Interviewer: The target is a eumetazoan YqaJ viral recombinase domain-containing protein: MLKWGTMNECEGVRAFTTATQMQVHESGLWLSQTGLLGASPDGLVGSSAVLEVKCPYGAREMTISEALHIKGFCVSKEGEKFSLREEHPYWHQVQGQLHLTARETCYFVVWTTKDSVIIPIARDDNWQPNLLALEDFFKAHMLPKLALPK

The starting design is a 64-residue minibinder: MKKKYYMSLYRKKSDPDQYVSVLADEDGEIILKGFINFGSSVSDFDFDEDDYELLAKAPIELVN

Modelled complex:
């Protein structure tokens, strides 16, 4: 399960570059000013976007349209448009990446052995308060553990 | 039911000057990871819980 996504991330990147003709550059780790929060997109696209690839194990032998029927699947479809469900944990991951990189768009790729979908997701300014809340939470609950005497 | 998230603080077993903060969902999927190093420069890393000692874990709610 965990290995499937790691082993096949390159397939999702290849599907993206083939479909869009855009180059993907290595991202690395992006930290908040304090270093307490960080994100590691699967790639950078141009100056304003990131790439995130998901290779869901449970849907690995399904098309994306077939996978829509899996309870809790990260993607939904309305009409002909695929979207990342905002109640899914991946939406928070994507927004975290966008805010921490100061980029505008995440190309969210869901790849299976049968097909893939590329969903452009915009940075949502309404998500930004979560960063402050997480920093404050860390300071209140985690930071004292760092200050413990030897 | 709303999804639950957890913030955790870890210390690297092989280097106790390195700490990692992790925001994850209830299934352990990592949402964000921070790196607090009181020594060397920071680089990207794969989080393997077996390499780390859990120091604290607490639930947190995220807003949409």
């Amino acid at each position: 399960m965990l290995k499937w996504g790691t082993m096949n991330e390159c397939e999702g990147v290849r599907a993206f570059t083939t479909a869009t003709q855009m180059q993907v550059h290595e991202s690395g780790l992006w930290l908040s000013q304090t270093g307490l929060l960080g994100a590691s997109p699967d790639g950078l696209v141009g100056s304003s976007a990131v790439l995130e690839v998901k290779c869901p194990y449970g849907a690995r032998e399904m098309t994306i349209s077939e996978a829509l029927h899996i309870k809790g699947f990260c993607v939904s479809k309305e009409g002909e448009k695929f979207s990342l469900r905002e109640e899914h944990p991946y939406w928070h991951q994507v927004q975290g990446q966008l805010h921490l990189t100061a980029r505008e768009t995440c190309y969210f790729v869901v790849w299976t052995t049968k097909d893939s979908v590329i969903i452009p997701i915009a940075r949502d300014d309404n998500w930004q308060p979560n960063l402050l809340a997480l920093e404050d939470f860390f300071k209140a609950h985690m930071l004292p553990k760092l200050a413990l005497p030897k | 039911m709303k999804k639950k998230y957890y913030m955790s603080l870890y210390r690297k077993k092989s280097d106790p000057d390195q700490y990692v903060s992790v925001l994850a969902d209830e299934d352990g999927e990592i949402i964000l990871k921070g790196f607090i190093n009181f020594g060397s420069s920071v680089s990207d890393f794969d989080f393997d819980e077996d390499d780390y000692e859990l120091l604290a874990k607490a639930p947190i709610e995220l807003v949409n």

How does it sit?

Designer: Its strands lie against target helices, covering Pro89 and His92 and a hydrophobic stretch from Leu134 to Leu146. Its third strand makes backbone hydrogen bonds with the target loop at Gly35 and Gly38. All structures and binding outcomes here are computed, with no measurement to confirm them.

Interviewer: Binder Ala58 rests on target Phe137, and Leu62 on target His92, Asn130 and Leu134. Does A58Y with L62W weaken binding?

Designer: Yes, it is predicted to. The rings add target His141 and Trp127, but the binder sits differently, perhaps to accommodate their bulk. The starting design stays the reference.

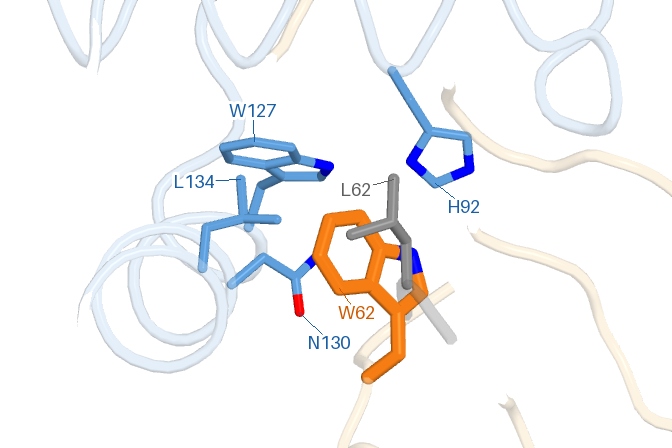
L62W by target His92, Trp127, Asn130 and Leu134, with the old side chain gray, the new orange and target residues blue. Throughout, dashed lines are the polar contacts of just the one model drawn; a bond that most other predictions lack is treated as absent in the text.

Interviewer: Binder Ser21 touches target Phe138 and hydrogen-bonds to Leu36's backbone; Ile31 meets target Pro89, His92 and Gln93. Is S21A with I31V better or worse?

Designer: Worse, most likely. Alanine cannot make that bond, valine loses target Pro89, and the binder shifts. Either change could be responsible.

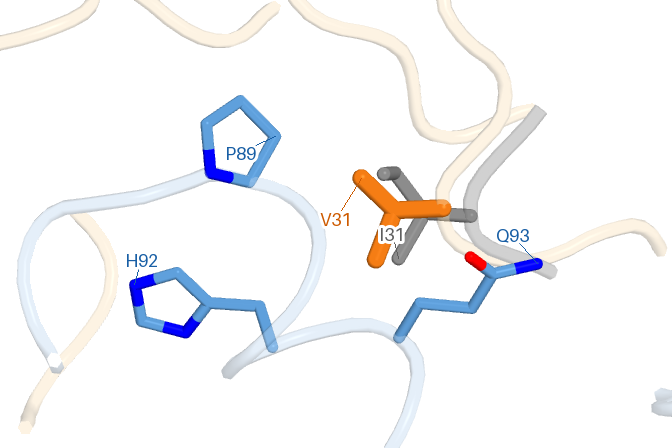
I31V with target Pro89, His92 and Gln93.

Interviewer: Binder Tyr19 touches target Leu146, and Ala56 target Lys145. Is Y19R with A56L worth synthesizing for tighter binding?

Designer: Probably not; predicted binding is about the same. Arginine bonds to target Leu146's backbone and leucine adds target Met142, but lost packing on the target loop may offset that.

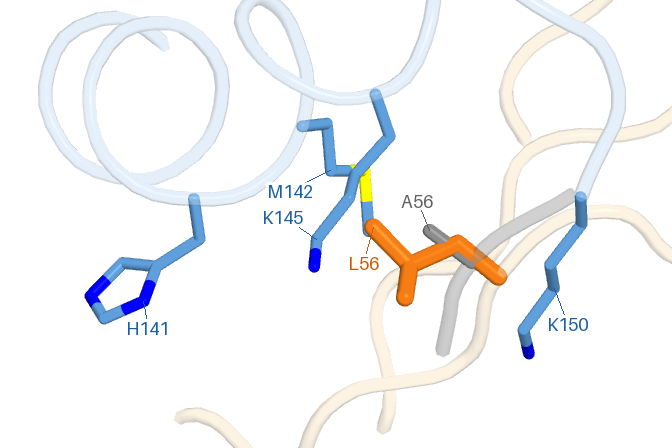
A56L with target His141, Met142, Lys145 and Lys150.

Interviewer: Binder Ile36 lies on target Leu36 and Phe138. Gain, loss or no change from I36P plus I31V, beside target Pro89, His92 and Gln93?

Designer: A predicted loss. Valine keeps its partners, but proline only grazes target Leu146, and bonds to target Gly35 and Leu36 vanish as the binder shifts. Proline, lacking a backbone NH, may disrupt the strand.

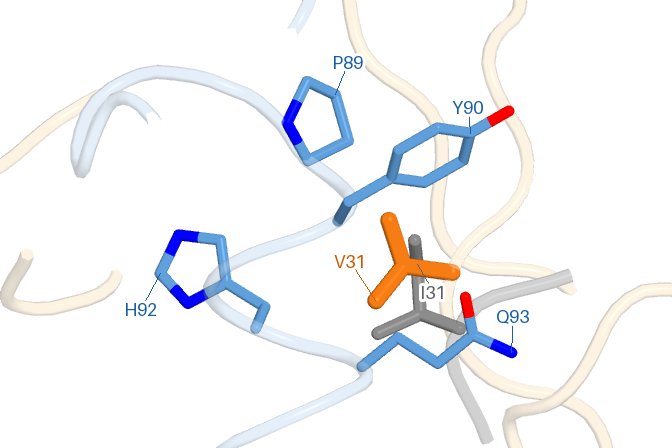
I31V with target Pro89, Tyr90, His92 and Gln93.

Interviewer: Binder Lys33 touches target Leu29 and pairs its backbone with Gly38. Does K33L make a weaker binder?

Designer: No, a stronger one by prediction, and it becomes the reference. The Gly38 bond persists, while binder Phe35 gains a backbone bond to target Leu36 and contact with Phe138. Leucine itself adds no packing, so it may help by settling the strand.

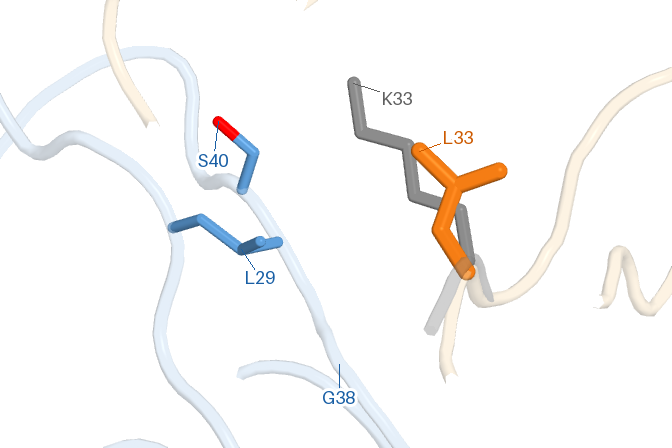
K33L with target Leu29, Gly38 and Ser40.

Interviewer: Binder Ser21 now touches target Phe138, and Val42 target Leu29. Which way does binding go with S21A and V42P?

Designer: Much worse, most likely. Both lose those partners, and the binder moves. Proline may distort its loop, though neither change is isolated.

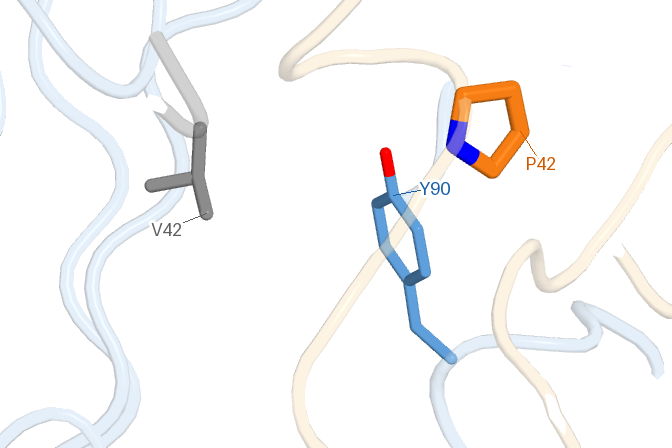
V42P near target Tyr90, with the old binder overlaid on the new pose.

Interviewer: In this reference, binder Ile36 touches target Leu29. Is I36R worth making?

Designer: No, it probably binds far worse. Arginine scarcely reaches target Leu146, and binder Phe35 loses target Leu36 and Phe138. As with proline, removing isoleucine seems to unsettle this strand's fit against a greasy surface.

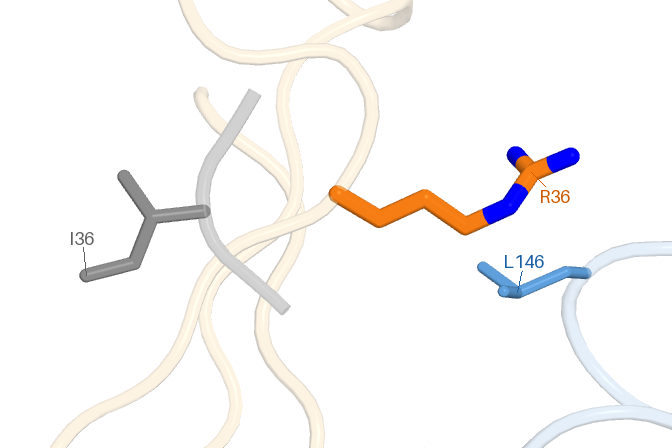
I36R near target Leu146, with the old binder overlaid on the new pose.

Interviewer: Binder Met7 spans target Leu134, Phe137, Phe138 and Met142. Gain, loss or no change from M7V?

Designer: A computed loss. Valine keeps only the phenylalanines, and is probably too short to cover this patch.

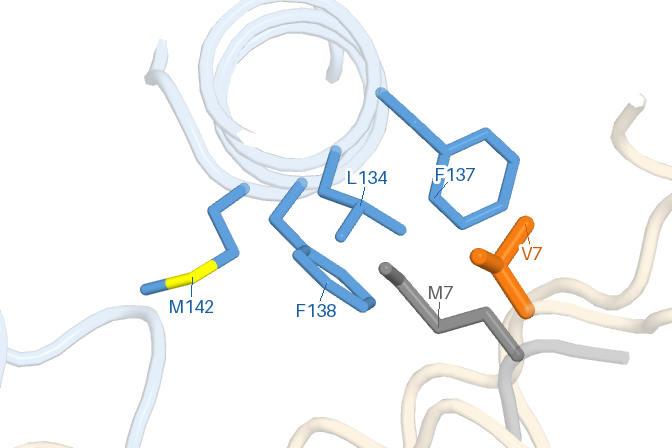
M7V with target Leu134, Phe137, Phe138 and Met142.

Interviewer: Binder Leu23 sits on target Leu134, and Leu32 on target Gly96. Does L23E with L32W weaken binding?

Designer: Yes, greatly, in the prediction. The binder shifts, putting glutamate by target Pro89 and tryptophan by target His92. A charge in a hydrophobic spot or a bulky ring against a helix could each explain it.

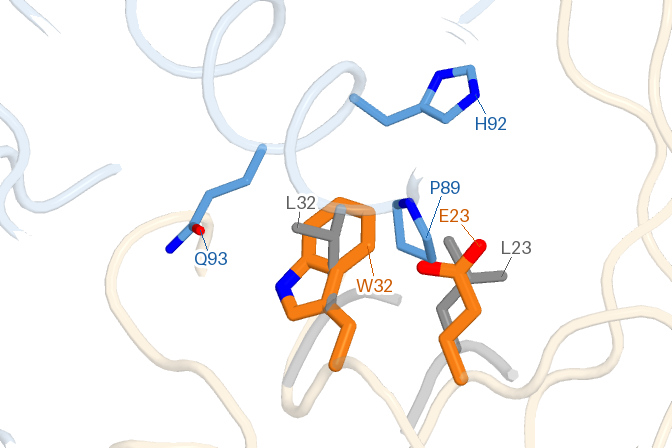
L32W and L23E with target Pro89, His92 and Gln93, the old binder overlaid on the new pose.

Interviewer: Binder Ser8 only brushes target Met142. Is S8W better or worse?

Designer: Far worse, most likely. Tryptophan makes no closer contact, and binder Phe35 loses target Leu36 and Phe138. The contacts don't explain so large a drop.

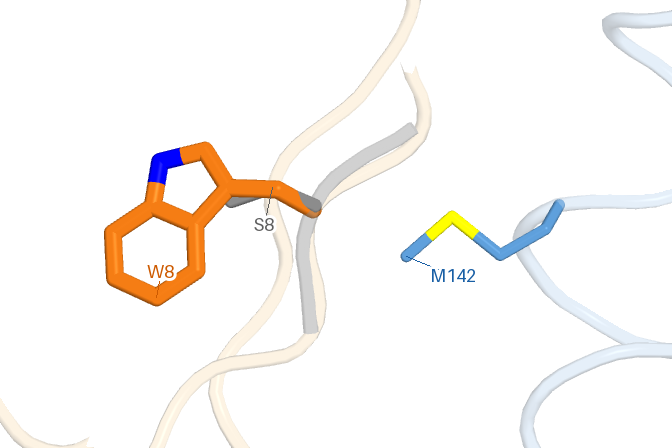
S8W near target Met142.

Interviewer: Binder Leu9 lies against target Met142 and Leu146. Would L9Q be worth synthesizing?

Designer: No, binding is expected to fall sharply. Glutamine keeps Met142 but loses Leu146; its polar amide probably suits this oily surface poorly.

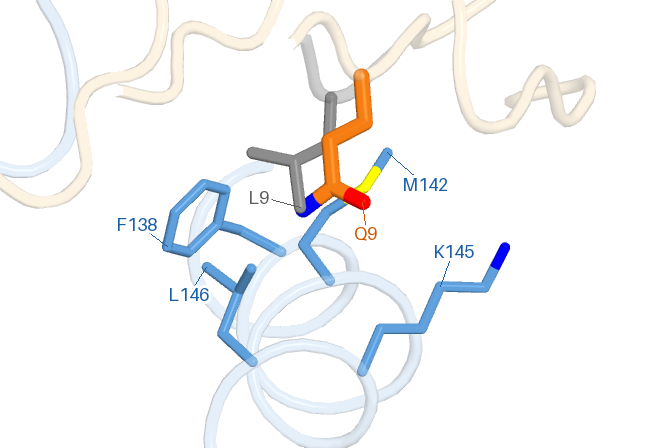
L9Q with target Phe138, Met142, Lys145 and Leu146.

Interviewer: Binder Arg11 touches target Lys150; Phe35 meets target Phe138 and Leu146 and bonds to Leu36's backbone. Gain, loss or neither from R11H with F35Y?

Designer: Essentially no predicted change. Histidine finds no lasting partner, while tyrosine preserves phenylalanine's contacts. The ring seems to suffice, and the Lys150 contact looks dispensable.

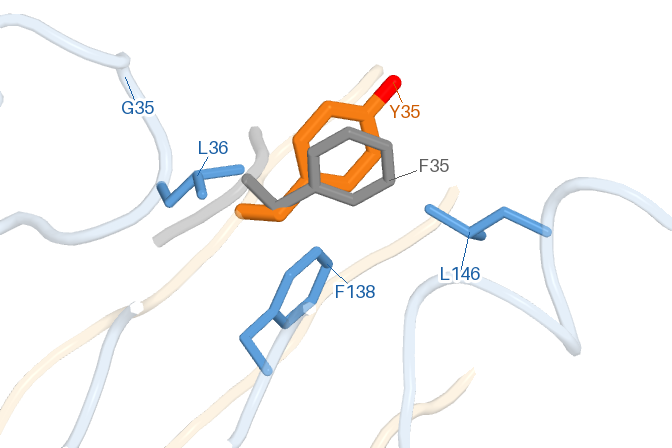
F35Y with target Gly35, Leu36, Phe138 and Leu146.

Interviewer: Binder Tyr5 rests on target Pro89 and His92; Asn64 hydrogen-bonds to target His92 and Glu86's backbone. Does Y5F with N64A weaken binding?

Designer: No, it is predicted to strengthen it, making this the reference. Phenylalanine keeps tyrosine's partners, alanine settles on target Trp91, and binder Lys3 gains target His92 and a bond to Glu87's backbone. Nonpolar packing may outweigh exposed hydrogen bonds here, but neither change can take sole credit.

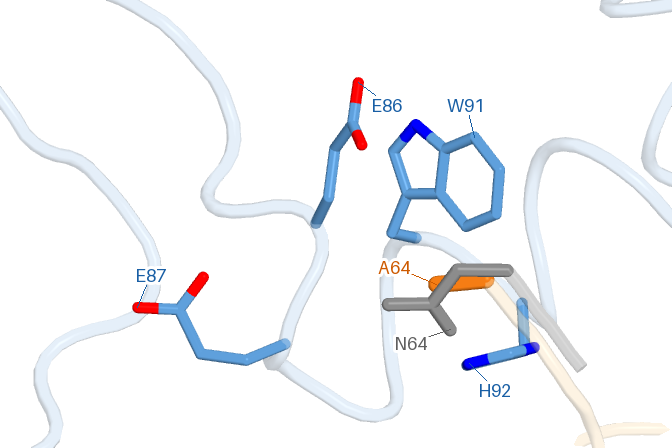
N64A with target Glu86, Glu87, Trp91 and His92.

Interviewer: Binder Leu23 still sits on target Leu134. Better or worse with L23R?

Designer: Much worse, most likely. Arginine ends up by target Pro89 and His92 as the binder shifts. Together with the glutamate variant, this suggests that neither charge suits the position.

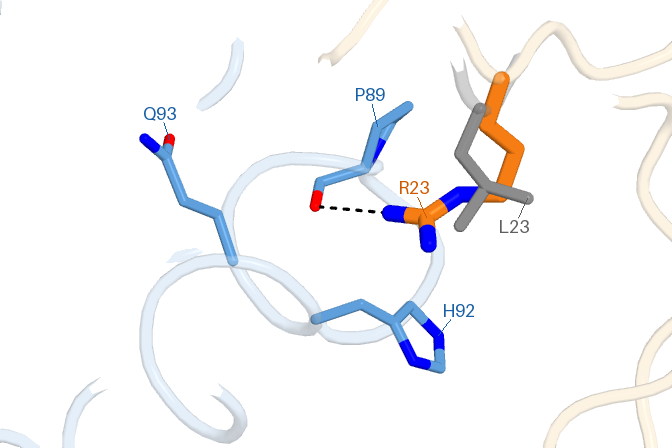
L23R with target Pro89, His92 and Gln93, the old binder overlaid on the new pose.

Interviewer: Binder Ile31 now touches target Pro89 and Gln93, and Ala56 target Met142 and Lys145. Is I31L with A56L worth making?

Designer: Probably not; modelled binding barely changes. Leu31 adds target Tyr90 and a backbone bond to Gln93, while Leu56 loses Lys145. Gains and losses may cancel, so the reference stands.

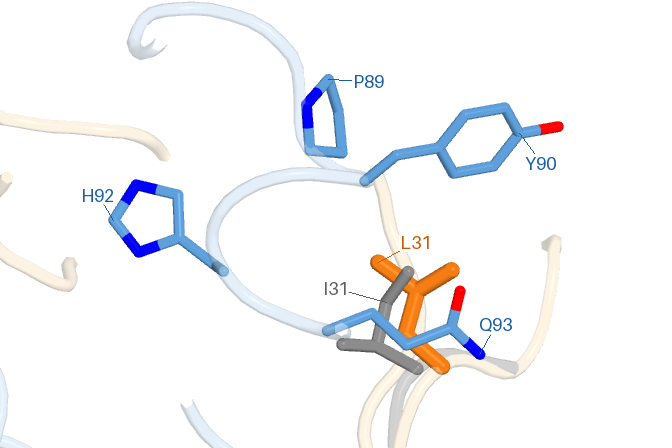
I31L with target Pro89, Tyr90, His92 and Gln93.

Interviewer: Binder Ile60 covers target Leu134 and Phe137. Gain, loss or no change from I60V?

Designer: No appreciable change is predicted. Valine reaches both, so isoleucine's extra carbon seems unnecessary.

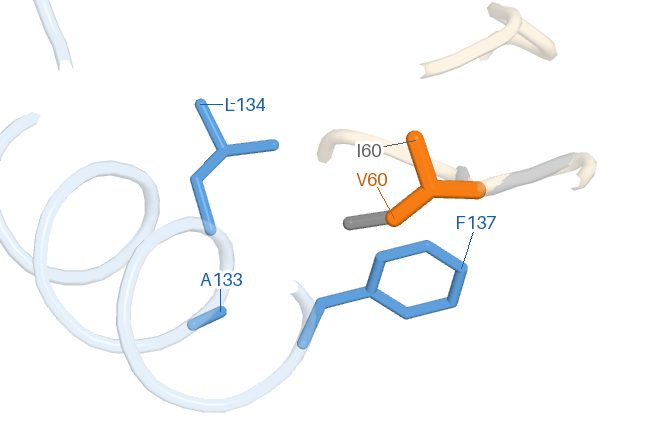
I60V with target Ala133, Leu134 and Phe137.

Interviewer: Which design is best overall?

Designer: The one carrying K33L, Y5F and N64A, predicted to bind better than the start, with a confidently modelled interface: MKKKFYMSLYRKKSDPDQYVSVLADEDGEIILLGFINFGSSVSDFDFDEDDYELLAKAPIELVA

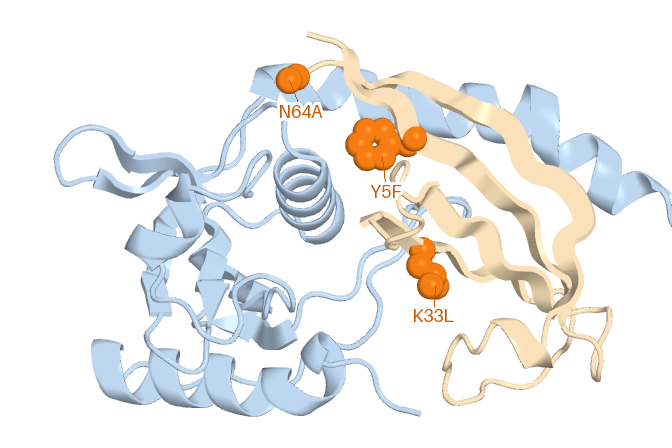
The final complex, target pale blue and binder pale orange, with side chains that differ from the start as orange spheres.

Interviewer: What does this target want from a binder?

Designer: The predictions favor hydrophobic side chains over target Leu134, Phe137, Phe138, Met142 and Leu146: a long methionine at binder position 7, leucines at 9 and 23, isoleucine at 36, and isoleucine or valine at 60. They favor a third strand paired with the target's Gly35–Gly38 loop, with leucine at 33 and an aromatic at 35. Near target Pro89, Trp91 and His92, they prefer phenylalanine at binder position 5 together with alanine at 64, and accept isoleucine or leucine at 31.

They disfavor charge at binder positions 23 and 36, glutamine at 9, valine at 7 and tryptophan at 8. Prolines at 36 or 42, large rings at 32, 58 or 62, and trimming 21 or 31 also look risky, though those changes appear only in pairs.